Engineer: The target is the Transcription regulator PadR N-terminal domain-containing protein from Streptococcus suis.

Target sequence: MPKQRILPHIILGIMGASGQMVTGKQITDYVQRDLGEFWQVAHSQVYPELKRMTKEELITCHAVPGNEKEKQYAMTATGRQILDEWLSIPNEETPQQRDLFSIKMFFYP

Starting minibinder: SRRELEEVYDEIGRRLDEMIEIAKEISPALAEFVKNFRGYMEREKKRALEAYRNARSEEELRKFRKELRKLRRFARRTRKLKKYLRRRRERLRQ

The predicted pose of the binder on its target:
Amino acid sequence: MPKQRILPHIILGIMGASGQMVTGKQITDYVQRDLGEFWQVAHSQVYPELKRMTKEELITCHAVPGNEKEKQYAMTATGRQILDEWLSIPNEETPQQRDLFSIKMFFYP
Amino acid sequence: SRRELEEVYDEIGRRLDEMIEIAKEISPALAEFVKNFRGYMEREKKRALEAYRNARSEEELRKFRKELRKLRRFARRTRKLKKYLRRRRERLRQ
């Protein structure tokens, strides 16, 4: 797991906040709608990241019943551990273009 | 100005204090997360005001005006974070 990449942690956070499997569209909608004020993520970066995270076994990829073109994702135990570790890291920087303090608040249970 | 910088830090601090109280009703982990950041912001306030007190050059003053703008943007965002926490607390009370 590349600890420098912020997007994987945000994707894991969205999955944790959802409590259910999520589609790629639900992830992009969440980023744009709920997190866009705190950090801008290009829509085109989400799906390649989901592919990498599946390969890294942080998430699992499943077909959506009745729509085999659409995929949904669930967090693995390894992914949960990585998310929890990331949330535990103190934010000791004044927020600028990336407001990780604010983003993490949305992911605390 | 130094006064403006201090006022923005104090606004953020007061709002974080209110957010900590709301977060205590949501979960201890969330409250501790906000409390740790509140402590960081208080330390940062002291460092920034001391640095500003010693600033003399136009370059140094330009740097503090940039910092002030960034802090004002963050202060506006904390208003939305507080509203978010209020909504979470309300959902738990229902």

Analyst: All structures and binding outcomes here are computed, with no measurements behind them.

Engineer: What do F33K, V34I and K70N do to the binder?

Analyst: This mutant comes out ahead in the prediction and becomes the template for further substitutions. Lys33 gives up the ring's packing on target Phe101, Lys104 and Met105, keeps Tyr108, and hydrogen-bonds to the Leu87 backbone. Ile34 reaches target Phe101 and Met105, where valine only grazed Phe101, while position 70 leaves target Gln96. The larger isoleucine may help, but its effect isn't isolated.

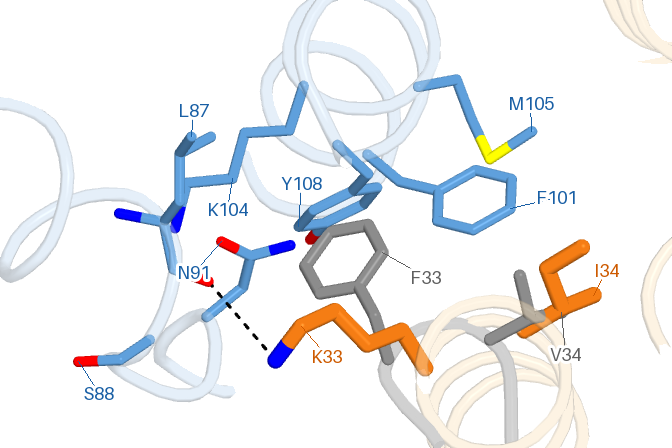
F33K and V34I, with old side chains gray and new ones orange, beside target Leu87, Phe101, Met105 and Tyr108 in blue. In every panel, a dashed line is a polar contact in that particular model; the description keeps to bonds found in a majority of the models.

Engineer: How about E67W with R77Y?

Analyst: Predicted affinity is far lower, with no reliable binding pose. Glu67 formed a salt bridge with target Arg98, and Arg77 with target Asp99. Neutral aromatic rings can't replace either charge pair, which may explain the drop.

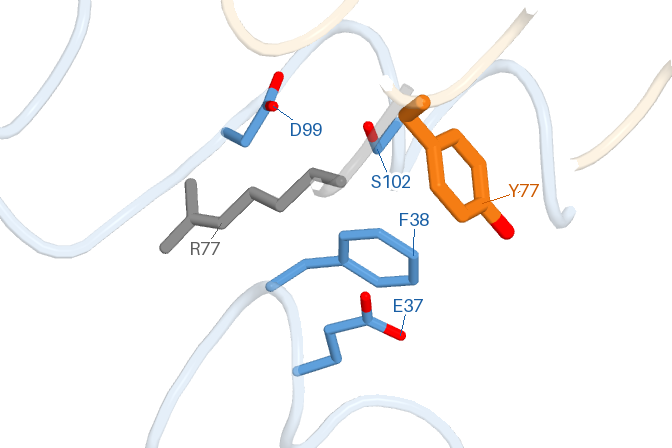
R77Y beside target Glu37, Phe38 and Asp99.

Engineer: And L30E with E44L?

Analyst: The pair falls far behind in the prediction, and its placement is uncertain. One substitution puts charge where Leu30 lay against target Tyr108, and the other removes a salt bridge to target Arg98. Either could be responsible.

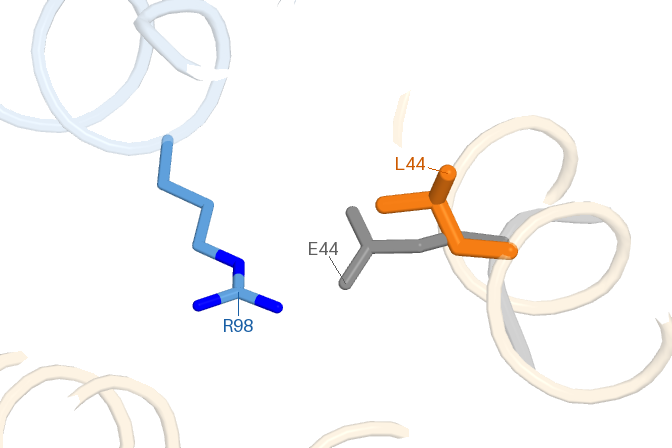
E44L overlaid on the template's pose, near target Arg98.

Engineer: What does I34N do alone?

Analyst: Predicted affinity is much lower, and no convincing complex emerges. Ile34 sat against target Phe101 and Met105, a greasy surface that probably suits a polar amide poorly.

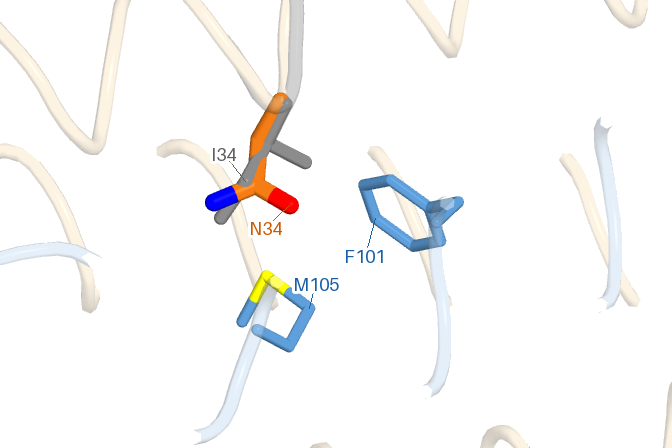
I34N overlaid on the template's pose, near target Phe101 and Met105.

Engineer: What about reversing a charge with K33E?

Analyst: It comes out about level in the prediction, so Lys33 stays. Glutamate loses the hydrogen bond to target Leu87 but still rests on Tyr108, suggesting that the sign of the charge matters little here.

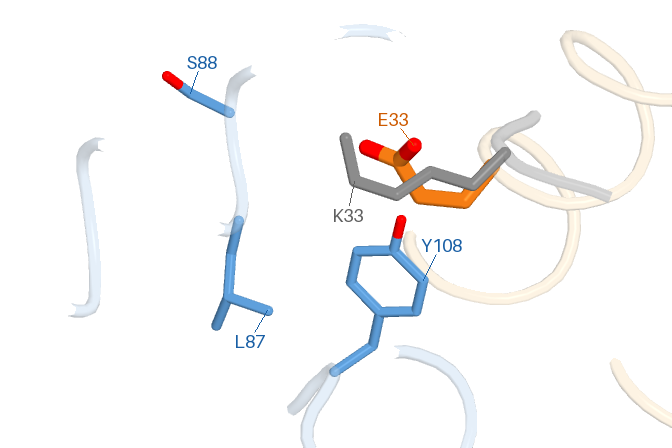
K33E beside target Leu87 and Tyr108.

Engineer: How do L71Y and R88W fare?

Analyst: They come out far behind in the prediction, without a dependable pose. Leu71 only brushed target Arg98, whereas Arg88 hydrogen-bonded to the backbone of target Tyr108 and Pro109. Losing those bonds or accommodating bulky rings could be the cost.

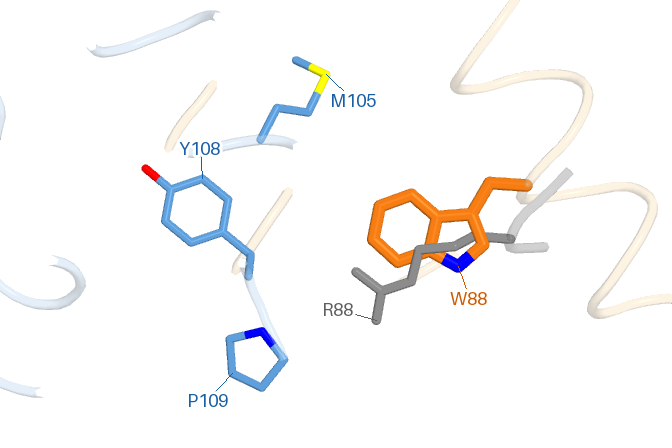
R88W near target Met105, Tyr108 and Pro109.

Engineer: And K33W with L81R?

Analyst: Predicted affinity is far higher, making this the template. In helix 2, Trp33 gives up the bond to target Leu87 and covers Phe101, Lys104, Met105 and Tyr108, as the original phenylalanine did. In helix 3, Arg81 keeps leucine's packing on target Phe38 and Met105 and loses Phe101 and Phe106, but adds a salt bridge to Asp99 and a hydrogen bond to Ser102.

Arginine's long stem and charged tip seem suited to that mixed surface. The pose also shifts, bringing binder Met19 onto target Phe101 and Met105, and neither substitution can take sole credit.

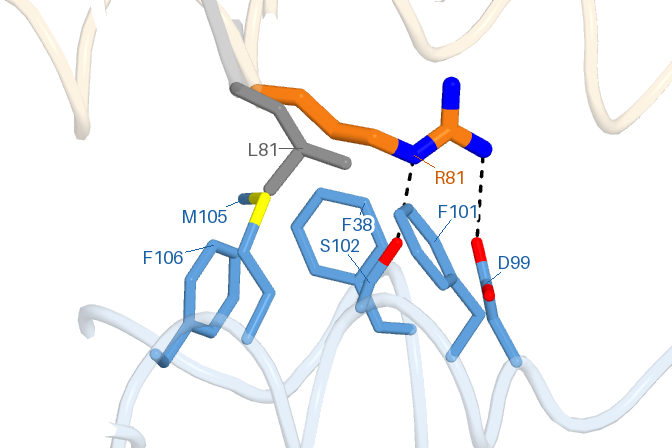
L81R among target Phe38, Asp99, Ser102 and Met105.

Engineer: What happens with F74V?

Analyst: The mutant lands far behind in the prediction. Phe74 spanned target Pro95, Asp99 and Phe101, while valine reaches only Pro95 and is probably too small. Binder Met41 and Leu71 also lose their contact with that proline.

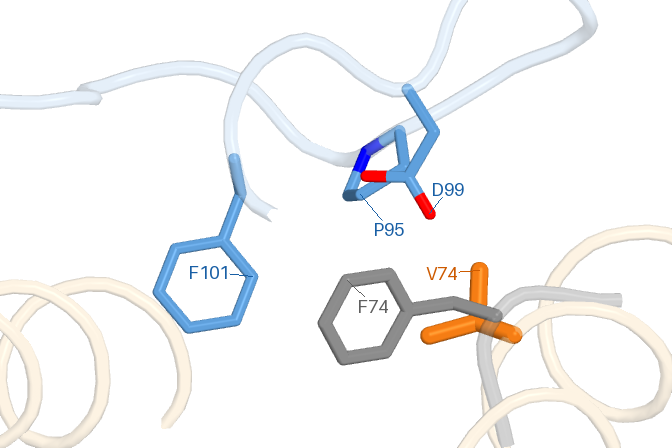
F74V beside target Pro95, Asp99 and Phe101.

Engineer: And E44I?

Analyst: Predicted affinity is essentially unchanged, and the template keeps Glu44. In this pose, both side chains lean on target Thr94, a contact that apparently needs no charge.

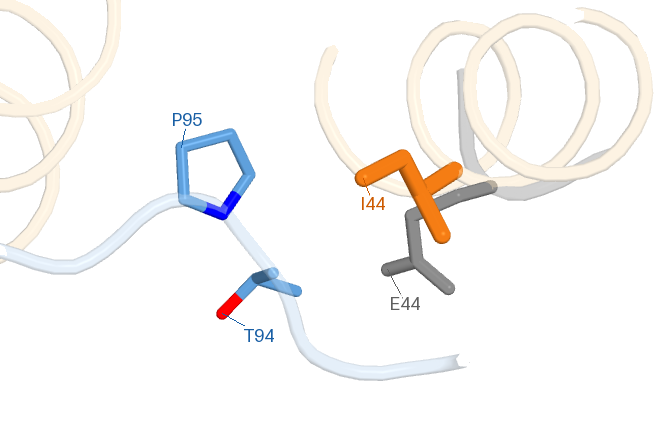
E44I near target Thr94 and Pro95.

Engineer: How does A29V compare?

Analyst: It comes out behind in the prediction. Valine packs against target Tyr108, which alanine hardly reached, but binder Ser27 loses its bond to target Pro109, and binder Ile34 leaves target Met105. With other contacts gained, the cause is unclear.

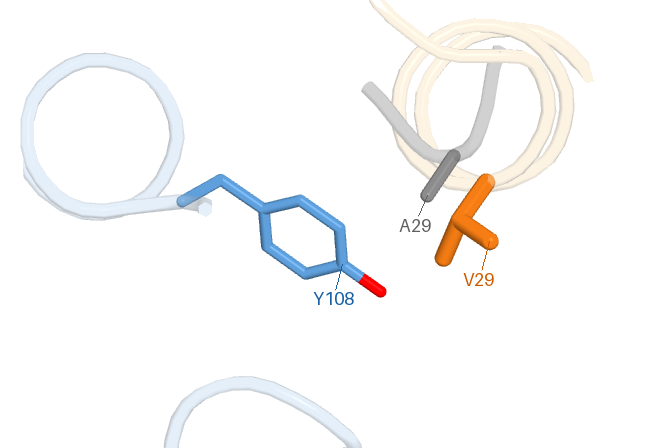
A29V beside target Tyr108.

Engineer: What about F37N with F74W?

Analyst: Predicted affinity is much lower. Asn37 still touches target Phe101 and trades packing on Asn91 for a backbone hydrogen bond. Trp74 keeps target Pro95 and Phe101 but loses Asp99. Removing one ring or enlarging the other may spoil the fit.

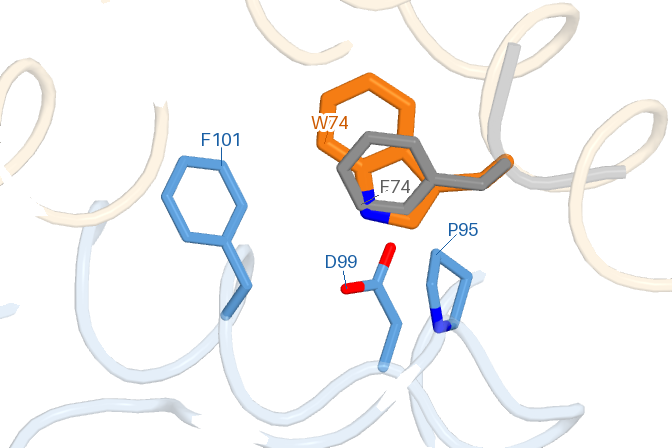
F74W beside target Pro95, Asp99 and Phe101.

Engineer: And S27N with R73Y?

Analyst: For this pair, predicted affinity is lower. Asn27, in a binder loop, preserves the bond to the backbone of target Pro109. Tyr73 only skims target Gln97, where arginine packed, so it is the likelier cause, though not isolated.

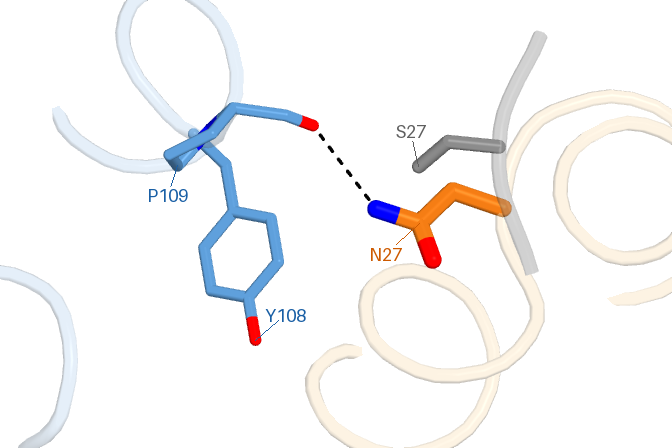
S27N near target Tyr108 and Pro109.

Engineer: What does R81T do?

Analyst: It puts the mutant far behind in the prediction. Threonine touches target Ser102, Met105 and Phe106, but loses the Asp99 salt bridge, the Ser102 hydrogen bond and the Phe38 contact. Arginine's reach and charge appear important in this template.

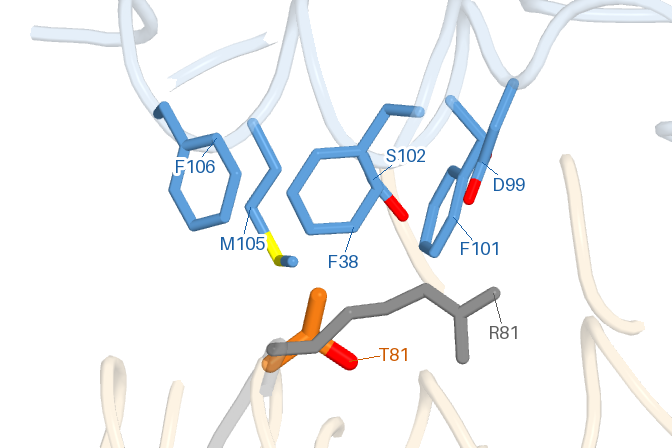
R81T among target Asp99, Ser102, Met105 and Phe106.

Engineer: How about K80R?

Analyst: The prediction is roughly a tie, so Lys80 remains. Both residues lie against target Phe38, and arginine's extra hydrogen bond to the backbone of target Asp34 brings no evident benefit.

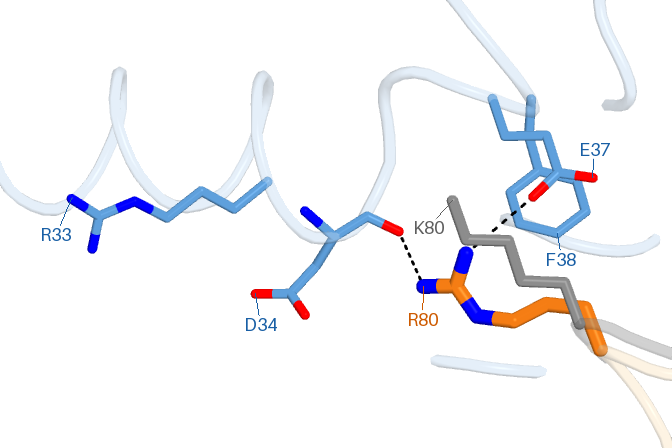
K80R beside target Asp34 and Phe38.

Engineer: And F37L with R77K?

Analyst: Predicted affinity ends up far lower. Leu37 holds target Phe101 but loses Asn91. Lys77 keeps target Glu37 and Phe38 but loses the Asp99 salt bridge and the Gln97 backbone bond. Positive charge alone may not replace arginine's branched tip, although F37L could contribute too.

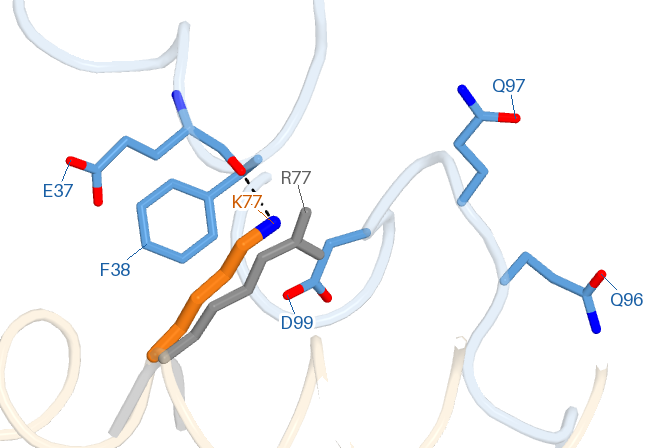
R77K among target Glu37, Phe38, Gln97 and Asp99.

Engineer: What comes of E44D?

Analyst: It comes out ahead in the prediction and is carried into the template. Aspartate keeps the packing on target Thr94 and adds a hydrogen bond to it, and binder Arg47 now bonds there too. The shorter acid may position these bonds well, whereas isoleucine offered only packing.

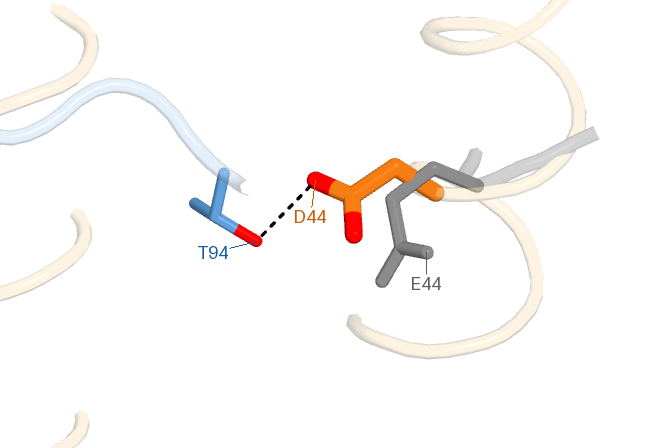
E44D beside target Thr94.

Engineer: And R81S?

Analyst: Predicted affinity is far lower, and the binder can't be placed reliably. Serine is short and uncharged, so, as with threonine, losing arginine's links to target Asp99 and Ser102 is a plausible cause.

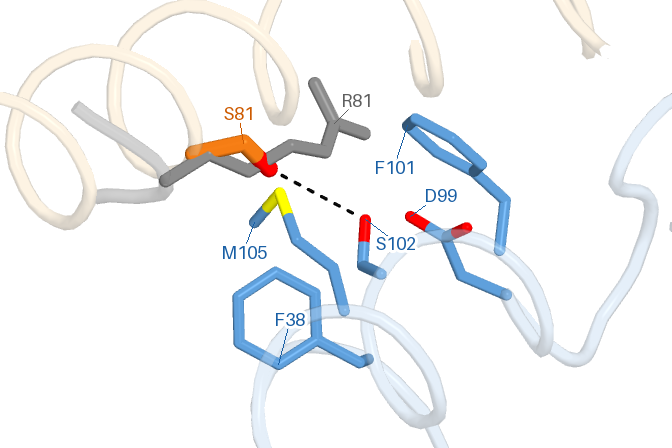
R81S near target Asp99, Ser102 and Met105.

Engineer: How do Y40R, L71M and R81M do together?

Analyst: They fall far behind in the prediction, with no trustworthy pose. Tyr40 lay along target Glu92 and Glu93 and bonded to the Thr94 backbone, while Leu71 touched target Pro95. Met81 has length but no charge to pair with target Asp99. The three effects can't be separated.

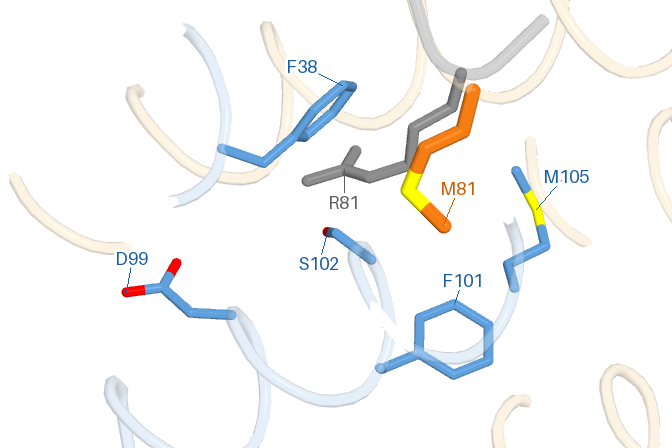
R81M near target Asp99, Ser102 and Met105.

Engineer: What about F74Y, Y84F and R88D?

Analyst: This mutant's predicted affinity is much lower. Tyr74 loses target Phe101. Phe84 packs more widely, including on target Leu35 and Phe38, but loses tyrosine's bond to the Phe106 backbone. Asp88 gives up the bonds to target Tyr108 and Pro109 and sits near target Asp34, where like charges probably repel. Binder Arg77 also loses its salt bridge, so several causes are possible.

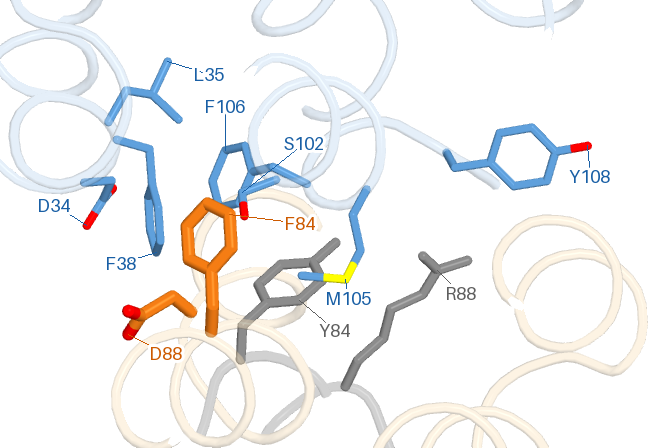
Y84F and R88D near target Asp34, Phe38, Phe106 and Tyr108.

Engineer: Which design is best overall?

Analyst: The template carrying F33W, V34I, E44D, K70N and L81R relative to the start. Its predicted affinity is far higher than the starting binder's, and its interface is modelled with confidence.

Final sequence: SRRELEEVYDEIGRRLDEMIEIAKEISPALAEWIKNFRGYMERDKKRALEAYRNARSEEELRKFRKELRNLRRFARRTRKRKKYLRRRRERLRQ

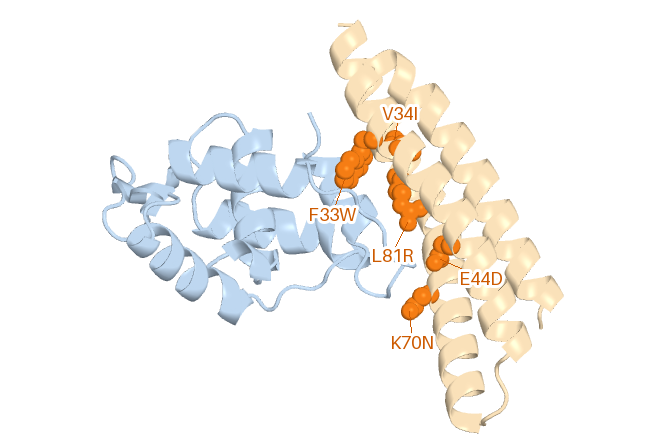
The final complex, with the target pale blue, the binder pale orange and side chains that differ from the start as orange spheres.

Engineer: What does this target want from a binder?

Analyst: The predictions favor hydrophobic cover over target Pro95, Phe101, Met105 and Tyr108. The binder supplies it with aromatic Trp33, Phe37 and Phe74, alongside Met19, Leu30 and Ile34. They also favor arginines at binder positions 77 and 81, both paired with target Asp99. Around this core, binder Tyr40 and Asp44 hydrogen-bond to target Thr94, while binder Tyr84 and Arg88 hold the target's backbone.

Single substitutions give the clearest support to binder Ile34, Asp44, Phe74 and Arg81, while most other preferences rest on combined substitutions or contacts alone. The predictions argue against a polar residue at binder position 34, small ones at 74 or 81 and, less certainly, an acid at 88. Extra contacts at the edge are no guarantee of higher predicted affinity.